# Tuning an antibody Fv against a heavy-metal-associated domain

The target was a heavy-metal-associated domain-containing protein from Anaerolineaceae, possibly just one domain of it. The antibody Fv sat mainly against a helical stretch and its neighbouring loops.

Target sequence: MNKTYTIPNIHCQHCVHTVKMELEGIEGVEKINVDLNTKKASVTFNPPEVEQTILKTLTEIGYPAES

Starting Fv: VH: QVQLPESGPRLVKPSETLSLTCSVSGESISKPLRRWTWIRQHPGKGLEWIGNIFRGGNALYSPSLKTRLTISIDTSKNQFYLRLNSATAADTAVYYCARYLLMGDPDSDGYEVFDVWGQGTTVTVSS VL: DIVMTQSPLSLPVTPGEPASISCRSSQSVVDSNGVSLLDWYLQKPGQSPQLLIYLASNRASGVPDRFSGSGSGTYFTLKISRVEAEDVGVYYCMQNLDRLFTFGQGTKVEIK

Modelled complex:
């Protein structure tokens, strides 16, 4: 499954590294790309239930995704 | 202040499983931006990365070892583990646990380093 | 798999003289931001490794300014401007591109 999240709190390269490192650590996440300019994270993951962990992690680290 | 003592059997018989524990003290293993890492050093030779595990349970393994290797984490015990199946004499080494950490100020690019290492534990695989 | 090759593997030195260690990667270790993901570690006798240089050229906290790193892409150099007795040990380069780590073979620096 592939989804793109808008993360308004991304504003620096350190932010990008933070989001990348934490999402890559989730079991089931296969690929991630975080773009500073668009503030978007594109995530490939399997199974679909992994999305719940992705969204929870983003909130916990201070980078909640927009609905 | 963070310490990473390694523990486990020092002698393992060939074909048996090598099992080690890293006990993390001085911080929670569930803190973000860490990879809890195993690295080994063969007698008279260099360092070899074995693999690491994130707080969420995802593990990355050295391609040369991945078919025999399991790394796991228990956040309630503040520990992570190495399990290497089908041990051979080539697995004789000093085994280190290490913390891989994203560092740097918020206005910097950040950088990731092994900043804390355990003391190392020697494991011998021998009949 | 990125192979890191160090030269020399053994480096006997005279105190007060310079020393130089090279590290070559089998492919570029530059990330998408143009940063070389190359670190240097020192393992002193009887000790665990410790960080010396990060991102090719930055000294870690507490590392004396006689240590300097340089290079980019596939070729990197660690220099000690004036070797001291406390600088003995094994020096390792390490790359971290794509989150799979590989170390060089190590360079043993010892006083002759």
């Amino acid at each position: 499954m592939n989804k793109t999240y808008t993360i308004p709190n991304i504003h620096c390269q350190h932010c990008v590294h933070t989001v990348k490192m934490e999402l890559e650590g989730i079991e089931g996440v296969e690929k991630i790309n975080v773009d500073l300019n668009t503030k978007k994270a594109s995530v490939t993951f399997n199974p679909p239930e992994v999305e719940q962990t992705i969204l929870k992690t983003l909130t916990e680290i201070g980078y909640p995704a927009e609905s | 202040q963070v310490q990473l003592p390694e523990s486990g059997p020092r002698l393992v018989k060939p074909s048996e499983t090598l099992s080690l524990t890293c006990s993390v003290s001085g911080e929670s293993i569930s803190k973000p931006l860490r990879r809890w890492t195993w690295i080994r050093q063969h007698p008279g030779k260099g360092l070899e990365w074995i693999g690491n595990i994130f707080r969420g349970g995802n593990a990355l393994y050295s391609p040369s070892l991945k078919t025999r290797l399991t790394i796991s984490i228990d956040t309630s015990k503040n520990q992570f583990y190495l399990r290497l199946n089908s041990a051979t004499a080539a697995d004789t080494a000093v085994y280190y646990c290490a913390r891989y950490l994203l560092m740097g100020d918020p206005d910097s690019d950040g950088y990731e380093v092994f900043d804390v290492w355990g003391q190392g534990t020697t494991v011998t695989v021998s009949s | 798999d990125i192979v890191m090759t160090q030269s020399p593997l053994s480096l006997p030195v005279t105190p007060g003289e310079p020393a130089s260690i090279s590290c070559r990667s089998s492919q570029s270790v530059v990330d998408s931001n143009g940063v070389s993901l190359l670190d240097w570690y020192l393992q002193k006798p009887g000790q665990s490794p410790q960080l010396l240089i990060y991102l090719a050229s930055n000294r870690a906290s507490g590392v004396p300014d006689r240590f300097s790193g340089s290079g980019s892409g596939t070729y990197f150099t660690l220099k000690i401007s004036r070797v001291e007795a406390e600088d003995v040990g094994v020096y390792y380069c390490m790359q971290n591109l794509d989150r799979l780590f590989t170390f060089g073979q190590g360079t043993k620096v010892e006083i002759k």

Residues are numbered sequentially along each chain, and those without a VH or VL label belong to the target. At the outset, the VH loops covered H14, H17, T18 and M21 and formed salt bridges with E22 and E24. Each step applied swaps to the incumbent, the best design so far. All structures and binding effects here are model predictions, not experimental findings.

## 1. VH S108N

Predicted binding after VH S108N was on par with the incumbent's. This CDR-H3 serine had only grazed target H14, and asparagine made no lasting contact, so little seemed at stake. The swap was not kept.

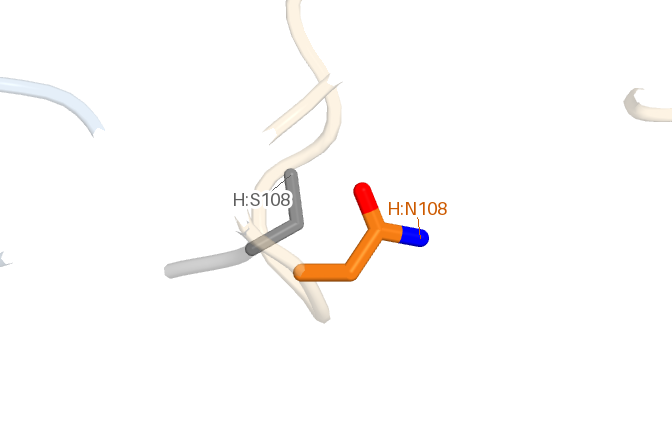
VH S108N, with the old side chain gray and the new one orange; target residues, blue in these close-ups, are too distant to appear here. Only one of the repeated predictions is pictured each time, with dashes for its possible hydrogen bonds; the discussion ignores those that don't recur across predictions.

## 2. VH E112S

The VH E112S variant was predicted to bind more tightly and became the incumbent. The CDR-H3 glutamate had rested against target M21, which serine only brushed. VH L102 gained contact with M21 while VH R35 lost it. Methionine is hydrophobic, so exchanging charged neighbours for a leucine plausibly helped.

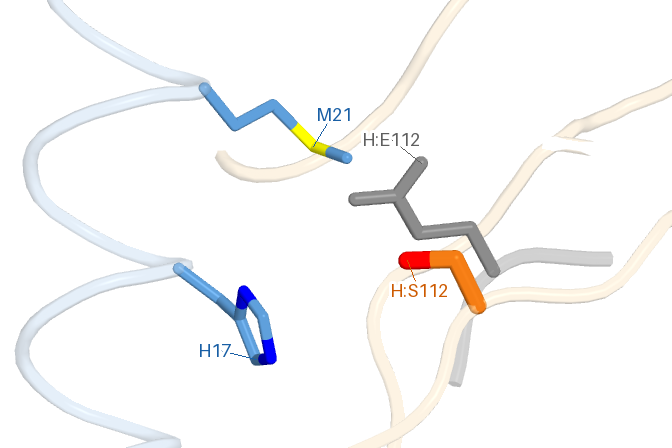
VH E112S with target H17 and M21.

## 3. VH S28P + VH L101A

With VH S28P + VH L101A, the complex was expected to be more stable, and both swaps were kept. Position 28 in CDR-H1 stayed clear of the target, and the new CDR-H3 alanine merely skimmed M21.

The larger changes lay elsewhere. VH P106 settled against H14, the VH G110 backbone hydrogen-bonded to H17, and VL S32 bonded to target N33. Some contacts lapsed, including VH L102 with M21 and the hydrogen bond from VH N58 to E24. The loops may have reseated, though neither swap could be credited alone.

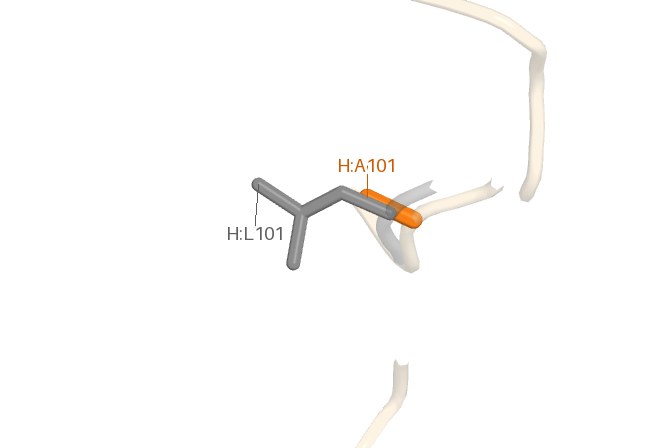
VH L101A, with no target residue near enough to draw.

## 4. VL L97I

Modelled binding after VL L97I matched the incumbent's, and the swap was dropped. This CDR-L3 residue hydrogen-bonded to target K20 through its backbone, which isoleucine did equally well.

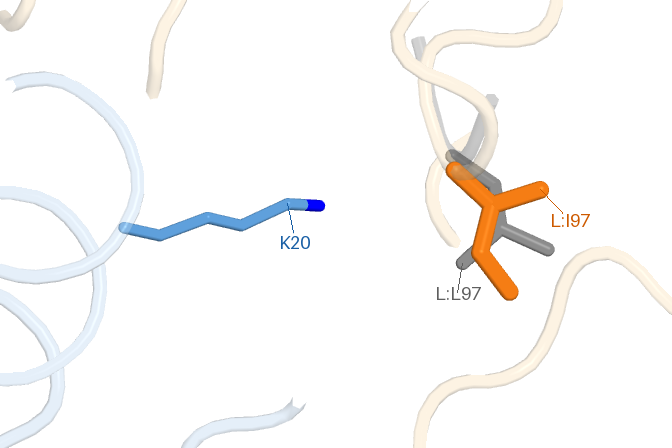
VL L97I with target K20.

## 5. VH F54L + VH L102T

The VH F54L + VH L102T variant was predicted to bind far less tightly and was discarded. In CDR-H2, phenylalanine had covered target E24 and G25, whereas leucine reached only G25. In CDR-H3, leucine had spanned H14, H17 and T18, whereas threonine kept only H17. VH L33 also lost M21, although VH R35 regained it. Smaller side chains probably left the helix poorly covered, but their separate costs were unknown.

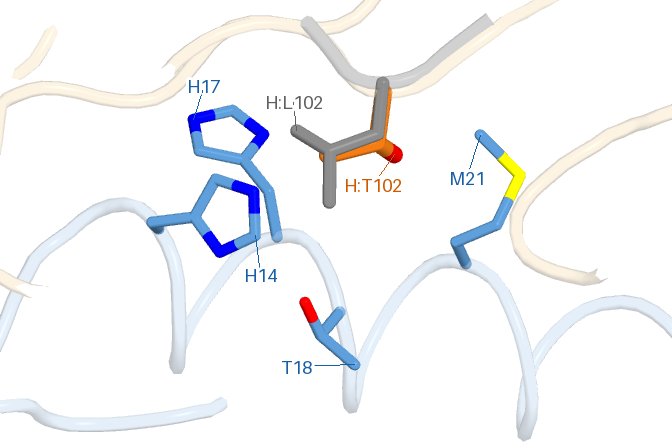
VH L102T with target H14, H17, T18 and M21.

## 6. VH G104K

With VH G104K, the complex was expected to be less stable, so the incumbent stood. Glycine's backbone hydrogen bond to target H14 gave way to lysine packing. VH P106 also left H14, and VH D107 lost its hydrogen bond to H11. Glycine permits backbone angles that other residues resist, and CDR-H3 may have depended on that freedom.

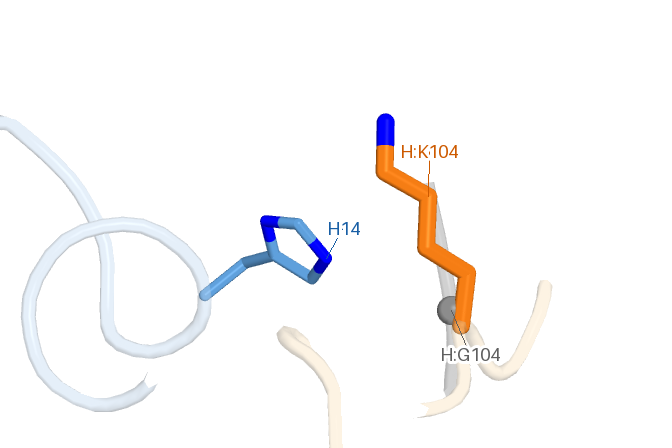
VH G104K with target H14.

## 7. VH P32D + VH R35K

Predicted binding after VH P32D + VH R35K was better, and this CDR-H1 pair was carried forward. Lysine preserved the salt bridge to target E24 and added packing on M21. VH N58 gained hydrogen bonds to the backbone of E24 and I26.

Aspartate, however, put a negative charge near E22, which proline had only grazed. E22 also lost its salt bridge with VH R55 and its hydrogen bond to the VH L33 backbone. The gains apparently outweighed these costs, though the swaps were not tested separately.

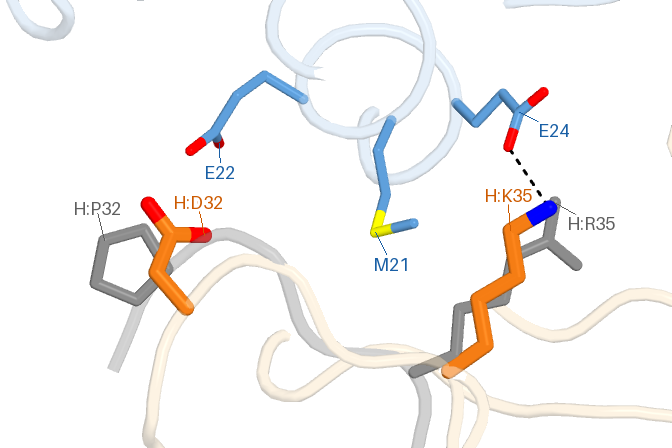
VH R35K and VH P32D with target M21, E22 and E24.

## 8. VH S108T + VL N33W

The VH S108T + VL N33W variant was computed to bind far less tightly and was set aside. In CDR-L1, asparagine had hydrogen-bonded to the backbone of target V34 and L36 and leaned on D35. Tryptophan held no stable contact. At VH 108, a backbone hydrogen bond moved from H14 to H17.

The whole pose shifted, drawing VH D32 toward H14 and T18 and taking VH F54 and VH N58 off E24. Losing the light-chain anchor was a plausible cause, although threonine may have contributed.

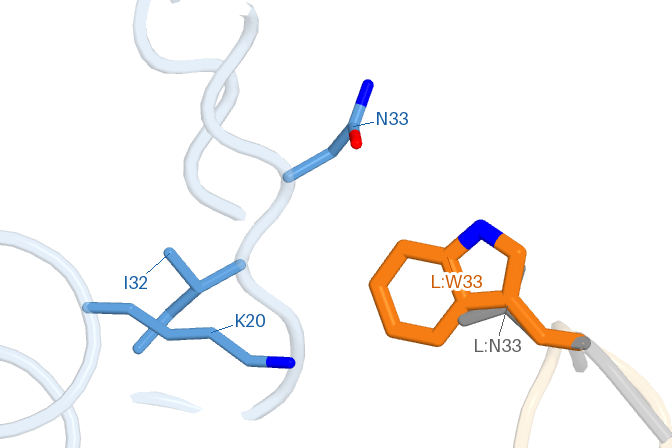
VL N33W with target K20, I32 and N33, the old binder overlaid on the new pose.

## 9. VH D105A + VH D107R

With VH D105A + VH D107R in CDR-H3, the modelled complex was less stable, and neither swap was kept. Position 105 only skimmed target H14 before and after. VH D107 had hydrogen-bonded to and packed against H11, whereas arginine just brushed C12. VH N58 also lost its bond to I26. A long, positive side chain probably suited the histidine less than a short hydrogen-bond acceptor did.

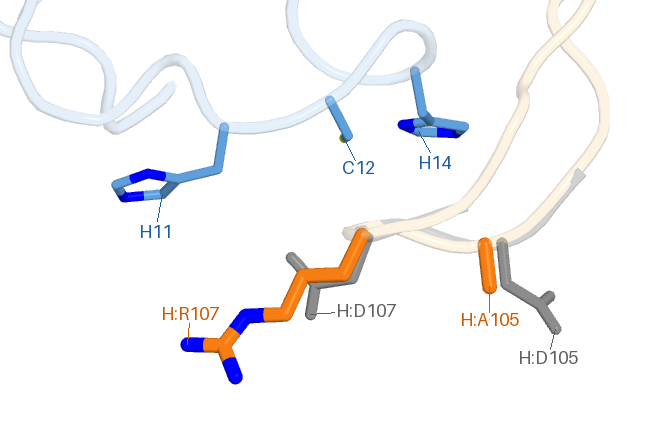
VH D107R and VH D105A with target H11, C12 and H14.

## 10. VH N58V + VH P106Y

Predicted binding after VH N58V + VH P106Y was about level, leaving the incumbent in place. Valine gave up the CDR-H2 hydrogen bonds to the target backbone but lay against G25, I26 and E27. Tyrosine traded proline's packing on H14 for glancing contacts with H11, H14 and Y63. Nonpolar contact may have compensated for the lost bonds.

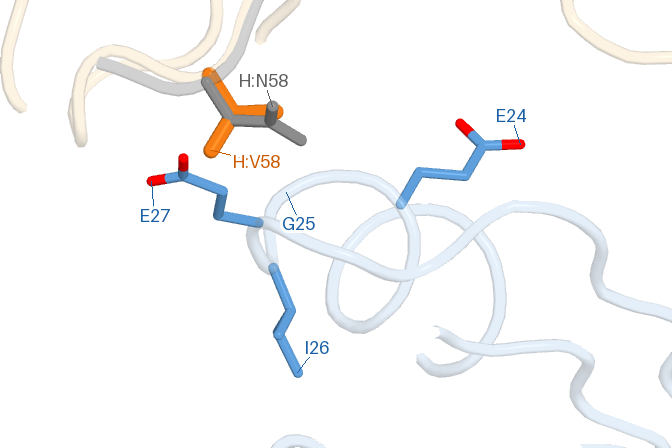
VH N58V with target E24, G25, I26 and E27.

## 11. VH D32E + VH L33D

The VH D32E + VH L33D variant was predicted to bind far less tightly and was dropped. Position 32 stayed negative beside target E22. Leucine had covered T18, M21 and E22, while aspartate contacted only E22, bringing more negative charge to it. VH D107 also lost its bond to H11. Repulsion and lost hydrophobic cover likely outweighed a restored backbone bond and the returning VH R55 salt bridge to E22.

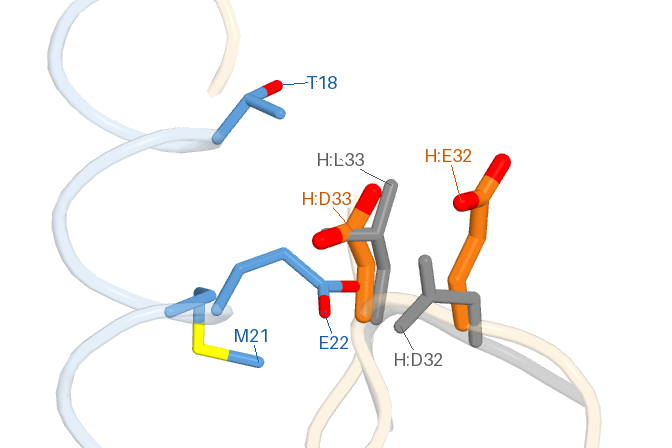
VH L33D and VH D32E with target T18, M21 and E22.

## 12. VH L33E + VH G110W

With VH L33E + VH G110W, the complex was expected to be much less stable, so the incumbent remained. Glutamate hydrogen-bonded to target T18 and, through its backbone, to E22, but abandoned leucine's packing. Tryptophan lay across Q13, H14 and H17, yet the backbone bonds from VH 110 to H17 and VH S108 to H14 disappeared. The VH R55 salt bridge returned again. As in step 11, an acid at VH 33 left M21 less covered, though the accompanying swap may have shared the blame.

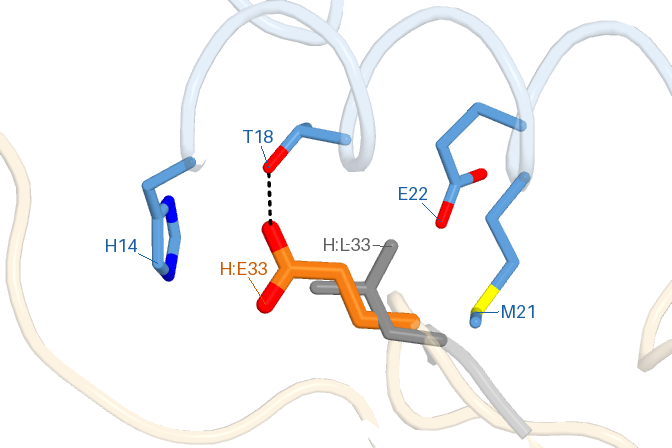
VH L33E with target H14, T18, M21 and E22.

## 13. VL N33H + VL V35H

Computed binding after VL N33H + VL V35H was worse, and the pair was discarded. Neither CDR-L1 histidine held the target, so asparagine's bonds to V34 and L36 were lost, along with valine's light touch on Q13. The pose moved much as in step 8, again suggesting that VL N33 helped orient the Fv.

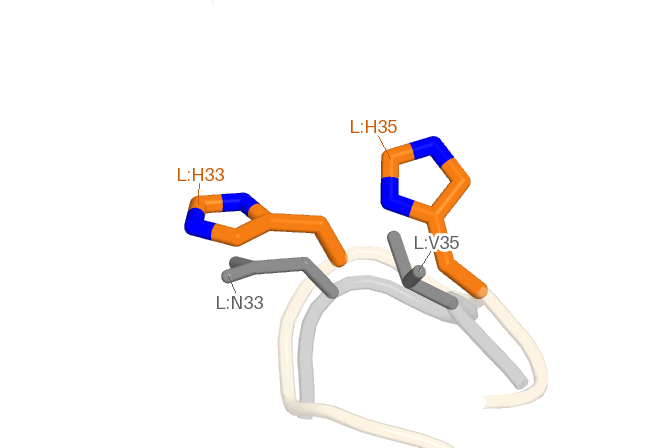
VL N33H and VL V35H, with the old binder overlaid on the new pose and no target residue near enough to draw.

## 14. VH D107N + VL V35L

The VH D107N + VL V35L variant was predicted to bind about as tightly as the incumbent and was not adopted. Asparagine kept the hydrogen bond to target H11 but not the packing. Leucine pressed more firmly on Q13, and VH D109 gained a backbone bond to H14. Read alongside step 9, this suggested that the H11 hydrogen bond mattered more than the negative charge.

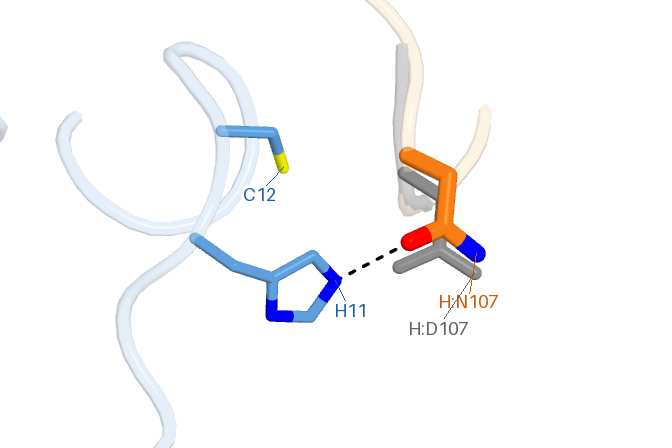
VH D107N with target H11 and C12.

## 15. VH K35N + VH D105A

With VH K35N + VH D105A, the modelled complex was far less stable, and the incumbent stayed. Short, neutral asparagine lost both the salt bridge to target E24 and the packing on M21, which VH L33 also released. Renewed bonds to E22 did not make up for this. Position 105 still only grazed H14, making lysine's removal the likelier cause, although the alanine was never tested alone.

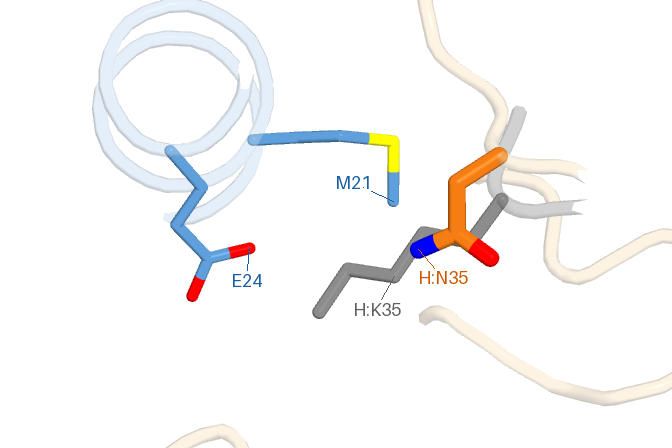
VH K35N with target M21 and E24.

## 16. VL N33F

Predicted binding after VL N33F was worse, and the swap was not kept. Phenylalanine packed against target N33, V34 and D35, but its ring could not hydrogen-bond to the backbone as asparagine had. VH N58 also lost its bond to I26. This lone swap gave the clearest evidence that the site favoured a small polar group over aromatic bulk.

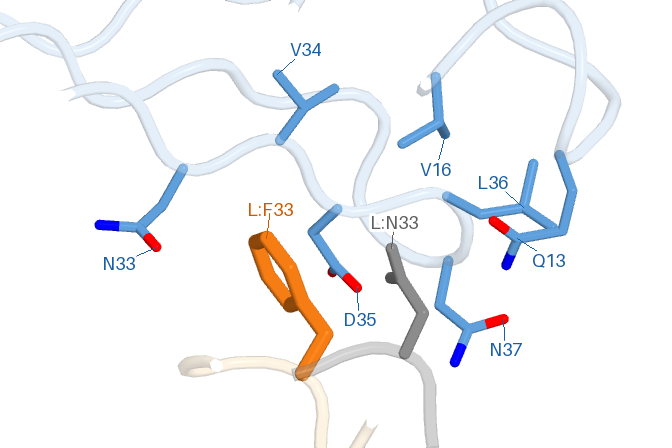
VL N33F with target Q13, V16, N33, V34, D35, L36 and N37.

## 17. What the predictions favour

The best design came from step 7 and carried VH S28P + VH P32D + VH R35K + VH L101A + VH E112S. Its predicted binding was far better than the starting Fv's, and its interface was modelled with confidence.

Final Fv: VH: QVQLPESGPRLVKPSETLSLTCSVSGEPISKDLRKWTWIRQHPGKGLEWIGNIFRGGNALYSPSLKTRLTISIDTSKNQFYLRLNSATAADTAVYYCARYALMGDPDSDGYSVFDVWGQGTTVTVSS VL: DIVMTQSPLSLPVTPGEPASISCRSSQSVVDSNGVSLLDWYLQKPGQSPQLLIYLASNRASGVPDRFSGSGSGTYFTLKISRVEAEDVGVYYCMQNLDRLFTFGQGTKVEIK

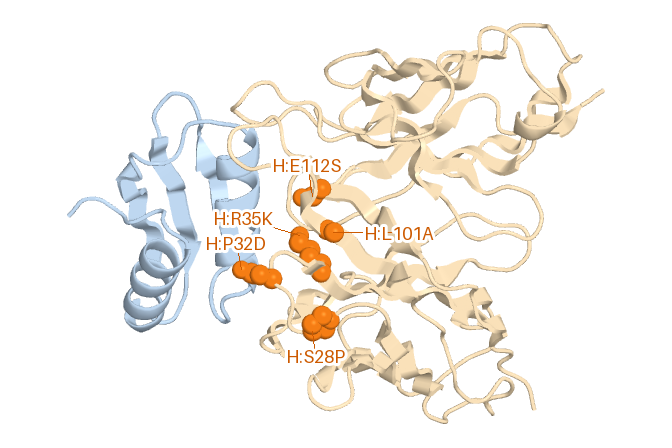
The final complex, with the target pale blue, the binder pale orange and side chains changed from the start as orange spheres.

The predictions favoured hydrophobic cover along the target helix: VH L102 over H14, H17 and T18, VH L33 and VH Y100 at M21, and aromatic VH F54 over E24 and G25. Target E24 suited a long, positive partner such as VH K35, whereas the salt bridge to E22 appeared dispensable.

Around the target histidines, the models favoured glycine at VH 104 and probably VH 110, plus a short hydrogen-bonding side chain at VH 107. On the light chain, they favoured VL N33 against the backbone of V34 and L36.

Changes to avoid, judging partly from paired swaps, were acids at VH 33, loss of the positive charge at VH 35, smaller residues at VH 54 and VH 102 together, bulk at the CDR-H3 glycines, and rings at VL 33. Serine was also preferred to glutamate at VH 112, beside target M21.